Designing a nanobody against the DUF6759 domain

A leucine on a helix of the target, touched by all three CDR loops of the starting nanobody, marks the center of this site. The target is a DUF6759 domain-containing protein from Chryseobacterium, possibly just one domain of it. All structures and binding changes here come from a prediction model, and none is measured.

Target sequence: MNPAAQTEREYQALIKTYKPETTDVLNSLLNDSSNSPNVSVSVENKSNCNMVLTISGNNYFKKIPIAANKTGSAMVPKNQNYNLSGMLCNSVYQKTKYIAGSFSIKLSN

Starting nanobody: EVQLVESGGGLVQTGDSLRLSCAASGSTSNILAMAWFRQAPGKQRELVARVLSDGDTAYADFAKVRFTISRDTAKQTVYLQMSSLRPEDTAVYYCAVIEGFNLYWGQGTQVTVSS

A model of the two together, with the target as the first chain:
């Protein structure tokens, strides 16, 4: 069983229905109002494999397709813990993060 | 890295117009947004206007009538045309750019409007 091949199939299925939140993320980064209930999460995929990032929290679940060497982003409710997980080629990525403000990371294998 | 150079600030009189420019250089292939902010003494930095990579613009309420943001994509330069300037527009004006979802700031240019 090839984890990278399984991830590529999931990625290809997901991009058929995925709706990017790019405008909302850009507005959030420029207009960081303390009254907004949501903040942005940006994840750079610094690998040569497509990936699917899972973001899960209290009453929040989202899968984000992130192409090889590209950045994916989403708006998430602030002030709670999230589990960020996915396959980076053949490597497992997982991190628990309390998100109170806009958050960005770079993932490499 | 993105480097930002603002220009066009200065001392002007009430009612004057002024055009600010901000040129972006370096890693500019993935600029997603450009914006102007200002900060008056003792106040918080506030958004004046922004333009997204698809050309969509938005303005703060105080700027909607008197200020116009524009972008020259070939030069990766953003402009702020300010008209009918008032003393309350006195501030340091900062260029901001989002490249690859990272926010970069210029050093600022002073605009002073005398009565």
């Amino acid at each position: 069983m090839n984890p990278a091949a399984q991830t590529e199939r999931e990625y290809q299925a997901l991009i058929k229905t995925y709706k990017p939140e790019t405008t909302d993320v850009l507005n959030s980064l420029l207009n960081d109002s303390s009254n907004s209930p949501n903040v942005s999460v940006s994840v750079e995929n610094k690998s040569n494999c497509n990936m699917v990032l899972t973001i899960s929290g209290n009453n929040y679940f989202k899968k984000i397709p992130i192409a090889a060497n590209k950045t994916g982003s989403a708006m998430v409710p602030k002030n709670q813990n999230y589990n960020l997980s996915g396959m980076l080629c053949n490597s497992v990525y997982q991190k628990t993060k309390y998100i109170a403000g806009s958050f960005s990371i770079k993932l490499s294998n | 890295e993105v480097q930002l150079v603002e220009s066009g600030g200065g001392l002007v009189q009430t009612g004057d117009s002024l055009r600010l420019s901000c040129a972006a250089s370096g890693s500019t292939s993935n600029i997603l947004a450009m914006a102007w902010f200002r900060q008056a003494p003792g106040k918080q930095r506030e958004l004046v206007a922004r333009v997204l990579s698809d050309g969509d613009t938005a303005y703060a309420d105080f700027a909607k009538v008197r200020f116009t943001i524009s972008r020259d994509t070939a030069k990766q330069t953003v402009y702020l045309q300010m008209s009918s300037l008032r003393p309350e527009d006195t501030a340091v004006y900062y260029c901001a750019v989002i490249e690859g979802f990272n926010l970069y700031w210029g050093q600022g240019t002073q605009v002073t409007v005398s009565s």

Numbering runs sequentially along each chain and follows no antibody scheme. The central leucine is target L26. It shares a helical surface with T22, T23, V25, N27, L29 and L30, beside strands carrying the polar residues S42, E44, T71, S73 and S104.

On the binder, L32 in CDR1 and L52 in CDR2 rest against target L26. Binder A35 in CDR1, F37 in the framework and R50 in CDR2 meet target L30, and R50 also hydrogen-bonds to target N27. In CDR3, I98 contacts target L26, L29 and L30, while F101 reaches from the helical surface to the strands. Each variant is built on the baseline, the best design so far, and compared with it. Mutations always refer to the binder.

1. Following A35I/F101M/N102S, predicted binding to the target is greatly reduced. In the baseline, binder F101 lies against target T22, V25, L26, L29, S42, T71 and S73, and methionine replaces that flat ring with a flexible chain. Isoleucine adds bulk where A35 meets target L30, while serine shortens N102, which only grazes target S104. The variant has no reliable pose, so its new contacts are unknown, and the starting design remains the baseline.

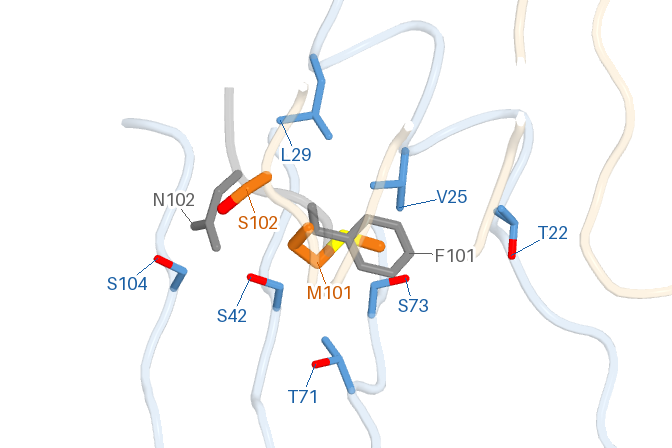
Binder mutations F101M and N102S near target T22, V25, L29, S42, T71, S73 and S104, with old side chains in gray, new ones in orange and target residues in blue. Only one of the repeated predictions is pictured each time, with dashes for its possible hydrogen bonds; the description keeps to bonds found in a majority of the models.

2. For the R50H/F101L variant, the interface is predicted to bind far worse. Histidine is shorter than arginine and may reach neither target N27 nor L30. Leucine keeps CDR3 position 101 hydrophobic but offers less surface than a phenyl ring. With no dependable placement to inspect, either mutation could be responsible, and both are dropped.

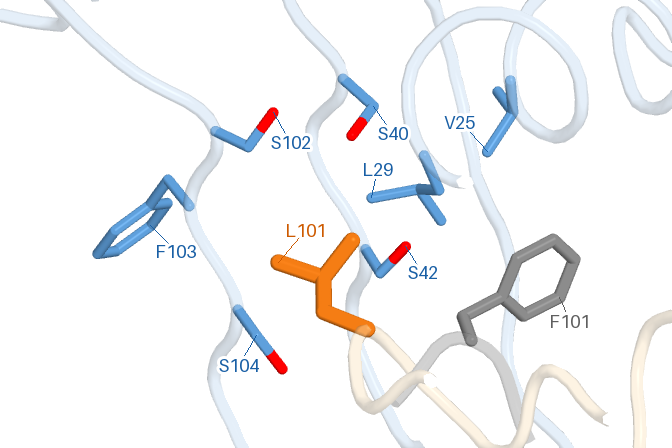
F101L shown with target V25, L29, S40, S42, S102, F103 and S104.

3. The computed verdict on L52S/N102Y is strongly detrimental. Serine removes the hydrophobic side chain that CDR2 sets against target L26, and tyrosine puts a large ring where asparagine had a light contact with target S104. Uncovering the leucine is a plausible cost, but the complex is too uncertain to confirm it. The baseline stands.

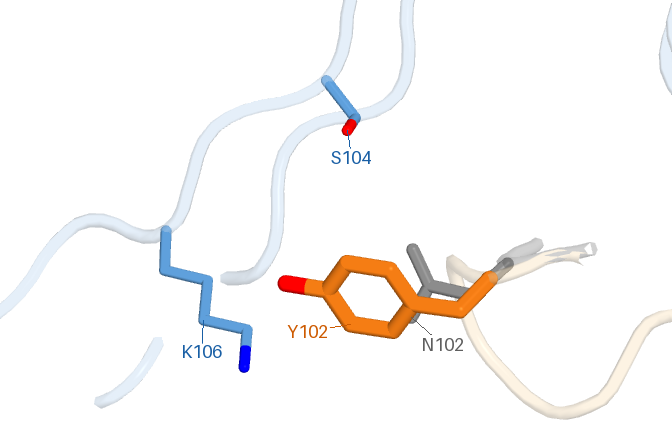
N102Y near target S104 and K106, with the variant laid onto the earlier design's pose.

4. L52R/F101L is a large predicted loss for binding. Arginine brings a charge to the CDR2 contact with target L26, and leucine again replaces the CDR3 ring. The model cannot settle on a binding mode, and the baseline is kept. F101L now appears in two losing variants, which casts suspicion on it without isolating it.

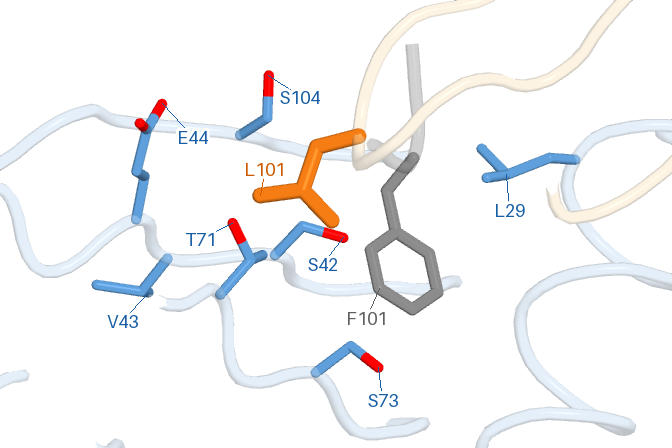
F101L among target L29, S42, V43, E44, T71, S73 and S104, with the variant overlaid on the earlier pose.

5. After L32Y/L103V, modelled binding falls sharply. Binder L32 meets target L26 as one aliphatic side chain against another, and tyrosine may be too bulky there. Binder L103 in CDR3 only brushes target L29 and L30, and valine shortens its reach. No trustworthy pose emerges to separate these effects, and neither mutation is retained.

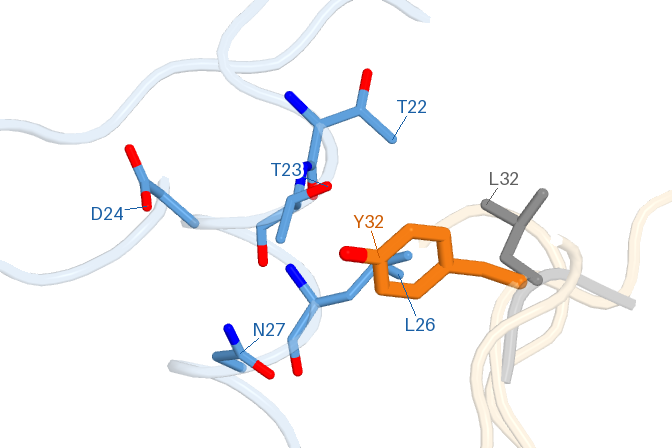
L32Y beside target T22, T23, D24, L26 and N27, with the variant placed on the earlier pose.

6. The A35D/F101W variant is expected to bind much worse. Aspartate puts a negative charge where alanine meets target L30, and burying a charge against a leucine is generally costly. Tryptophan keeps position 101 aromatic but needs more room. The docking is unreliable, so we cannot tell whether the larger ring would be tolerated alone. The baseline is unchanged.

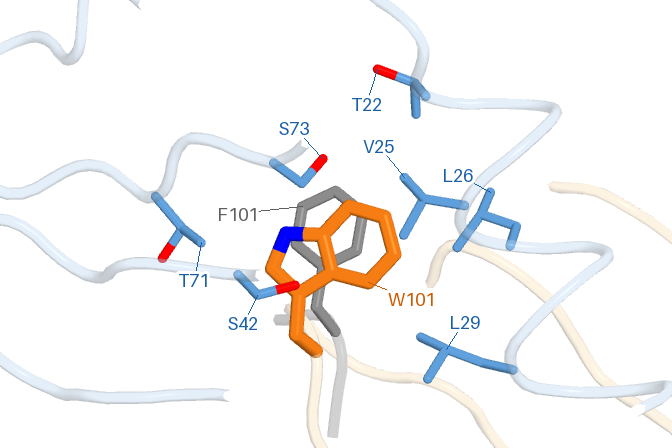
F101W with target T22, V25, L26, L29, S42, T71 and S73, the variant superimposed on the earlier pose.

7. For R50T/F101Q, the prediction is strongly unfavorable. Threonine is probably too short to preserve arginine's hydrogen bond to target N27, and glutamine offers a polar amide to a surface that includes target V25, L26 and L29. These explanations rest on chemistry, since the variant has no well-defined placement. It is set aside.

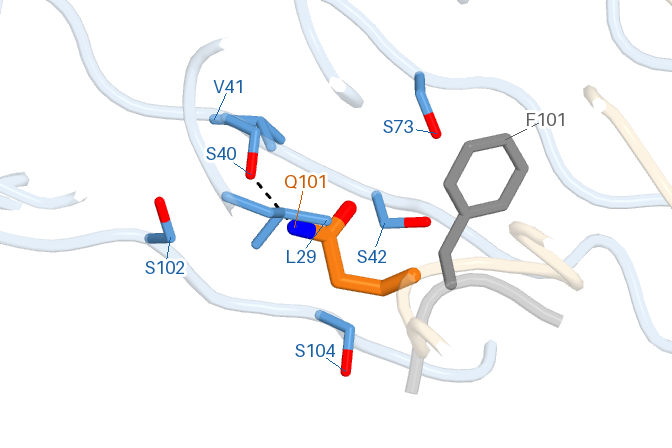
F101Q shown with target L29, S40, V41, S42, S73, S102 and S104.

8. E99R/G100N/N102Q is a large predicted gain for binding. Binder G100 makes no steady contact, whereas the new N100 hydrogen-bonds to target T71. Binder Q102, one methylene longer than asparagine, turns a glancing contact with target S104 into a hydrogen bond. Position 99 has no stable contact as either glutamate or arginine. Amides suit the hydroxyl groups on these strands, so the two new bonds are a likely explanation, although no single mutation is isolated. This variant becomes the baseline, carrying all three mutations forward.

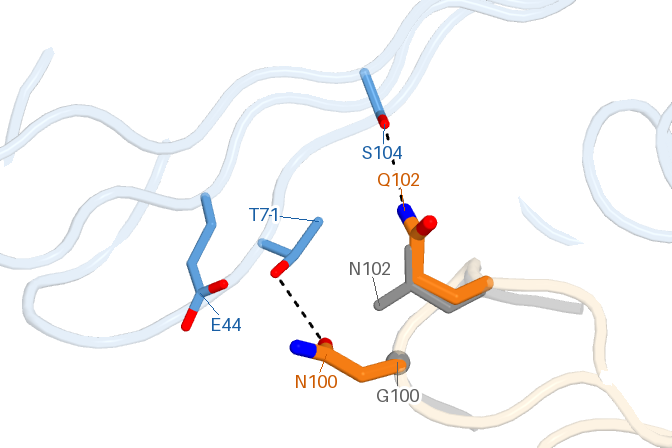
G100N and N102Q with target E44, T71 and S104.

9. With L32I/F101K, predicted binding is greatly weakened relative to the new baseline. Isoleucine moves the branch point of the CDR1 side chain that meets target L26. Lysine substitutes a flexible, charged chain for the ring lying against target T22, V25, L26, L29, T71 and S73. Lysine is the more drastic change, but without a credible pose the blame cannot be divided. Both mutations are discarded.

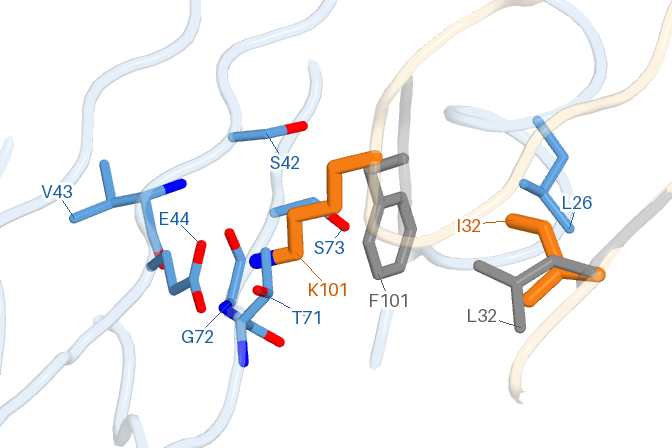
F101K and L32I near target L26, S42, V43, E44, T71, G72 and S73, with the variant laid onto the earlier pose.

10. For the A33V/L103N variant, the modelled interface binds far worse. In CDR1, A33 only grazes target L30, while V33 sits against both L26 and L30. In CDR3, N103 replaces a faint hydrophobic contact with a hydrogen bond to the backbone of target L29. However, the binder shifts, and its L52 loses target L26 while its F101 loses target T22. The new contacts apparently come at the expense of more useful ones, so the baseline stays.

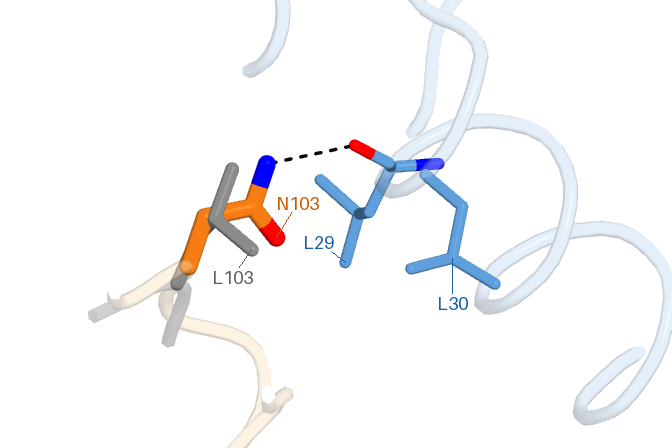
L103N beside target L29 and L30.

11. L32W/I98L/L103Y is judged highly detrimental in the prediction. Large aromatics replace two binder leucines, one against target L26 and one at the edge of target L29 and L30. I98L keeps the size but changes the shape of a residue that touches all three target leucines. Crowding is a reasonable guess, though no firm pose is available to test it. The variant is not adopted.

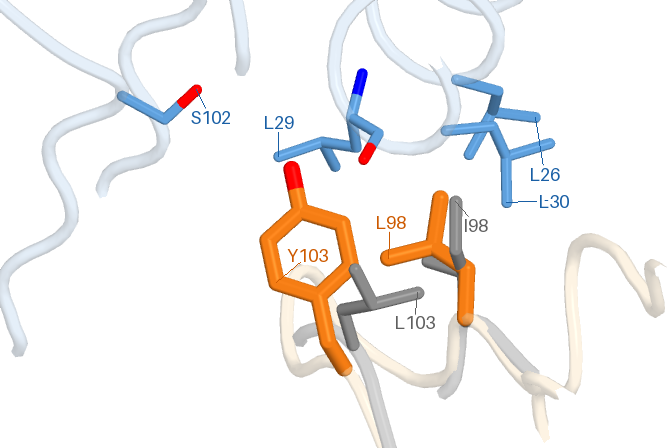
I98L and L103Y with target L26, L29, L30 and S102, the variant overlaid on the earlier pose.

12. L52F/R99E is a predicted gain for binding. Binder F52 contacts target L26 just as leucine did, and its broader hydrophobic face may cover that residue better. R99E restores the original glutamate, still without a steady contact, so an indirect effect of charge cannot be excluded. Binder R50 loses its hydrogen bond to target N27, which suggests that this bond is dispensable. The variant becomes the baseline, with F52, N100 and Q102 as its differences from the start.

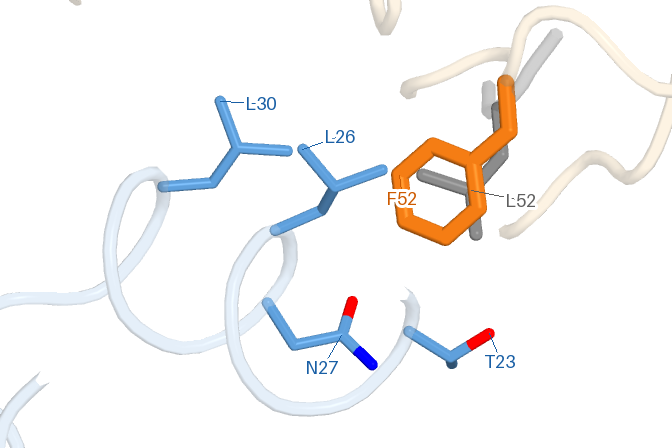
L52F with target T23, L26, N27 and L30.

13. Following L32M/F52I/F101H, computed binding drops steeply. Binder M32 and I52 both still touch target L26. Whereas the baseline's F101 contacts target T22, V25, L26, S42, T71 and S73, H101 keeps only S42 and T71. The smaller, more polar ring thus lets go of the helical surface, a likely source of the loss, though the other mutations may contribute. Binder R50 regains its bond to target N27 without rescuing the variant, and the baseline holds.

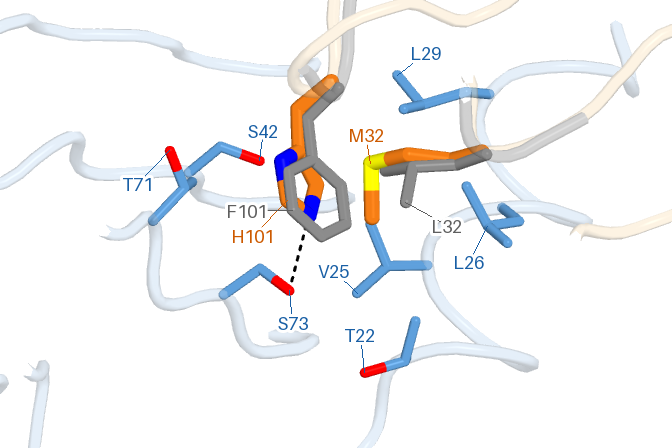
F101H and L32M with target T22, V25, L26, L29, S42, T71 and S73.

14. The I98E/N100G/L103G variant is predicted to bind far worse. It adopts a different pose, in which binder E98 leaves the three target leucines for P20, T22 and T23, hydrogen-bonding to the T23 side chain and to the backbone of both threonines. N100G removes the baseline's hydrogen bonds to target E44 and T71, and binder G103 merely skims target T22, T23 and L26. The new polar contacts seem a poor exchange for the hydrophobic packing and strand bonds given up. None of the mutations is kept.

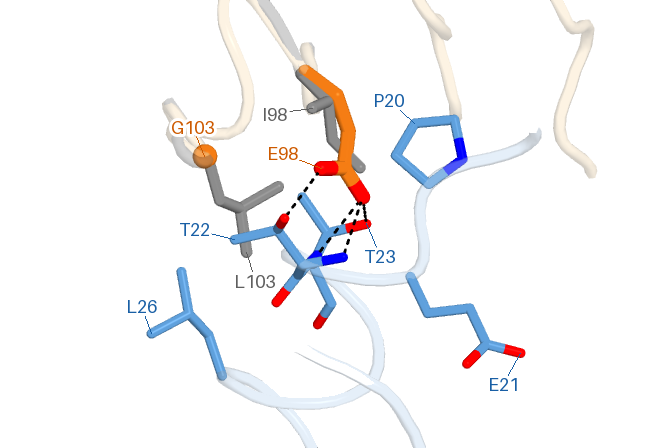
I98E and L103G with target P20, E21, T22, T23 and L26, the old binder laid onto the new pose.

15. The modelled verdict on I98M/L103Y is severely detrimental. Methionine is hydrophobic but lacks the compact, branched shape that isoleucine presents to target L26, L29 and L30. Tyrosine again adds bulk beside target L29 and L30. The binder cannot be placed with confidence, and because both variants containing L103Y also alter I98, the two effects remain entangled. The baseline is retained.

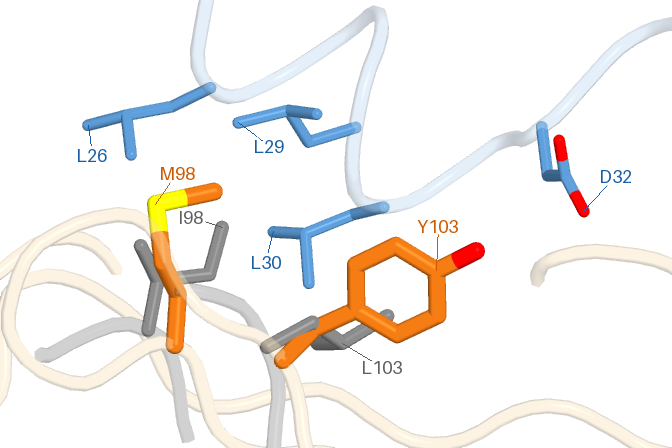
I98M and L103Y near target L26, L29, L30 and D32.

16. F101N/L103I is a major loss for expected binding. Asparagine is small and polar, and probably cannot span the helical and strand surfaces as phenylalanine does. L103I is a milder change at a marginal contact with target L29 and L30, but the lack of a reliable pose leaves its share unknown. The baseline stays in place.

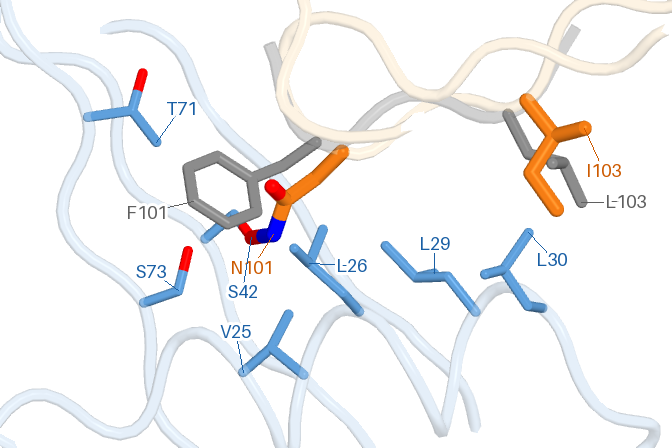
F101N and L103I with target V25, L26, L29, L30, S42, T71 and S73.

The best design overall is variant 12, which differs from the start by L52F/G100N/N102Q. It is predicted to bind far better than the starting nanobody, and its interface is modelled with confidence.

Final nanobody: EVQLVESGGGLVQTGDSLRLSCAASGSTSNILAMAWFRQAPGKQRELVARVFSDGDTAYADFAKVRFTISRDTAKQTVYLQMSSLRPEDTAVYYCAVIENFQLYWGQGTQVTVSS

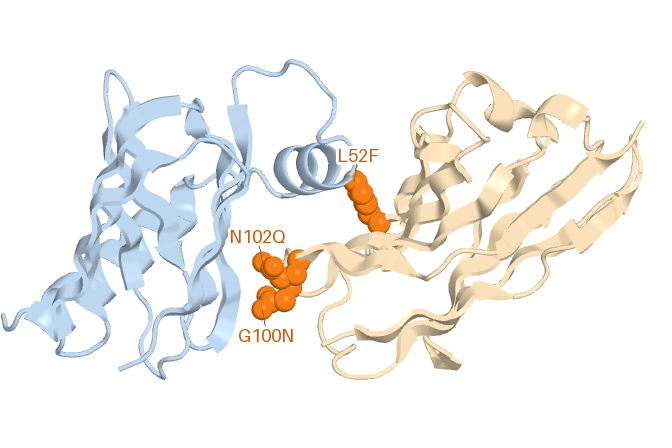
The final complex, with the target in pale blue, the binder in pale orange and the side chains that differ from the start as orange spheres.

The predictions favor hydrophobic cover for the target's helical leucines. Binder L32 and F52 sit against target L26, binder F37 and R50 against target L30, and binder I98 against L26, L29 and L30 together. They also favor phenylalanine at binder position 101, bridging target T22, V25 and L26 to S42, T71 and S73. On the strands they favor amide side chains, with binder N100 hydrogen-bonding to target E44 and T71, and binder Q102 to target S104.

The predictions disfavor charged or small polar residues facing the leucines, and new contacts that displace the existing packing. Every variant that replaces binder L32, A35, R50, I98, F101 or L103 is predicted to bind far worse, even when the replacement is conservative. Those mutations always come in combination, so the individual preferences are inferences. The safest reading is to preserve the hydrophobic center and add hydrogen bonds along its polar edge.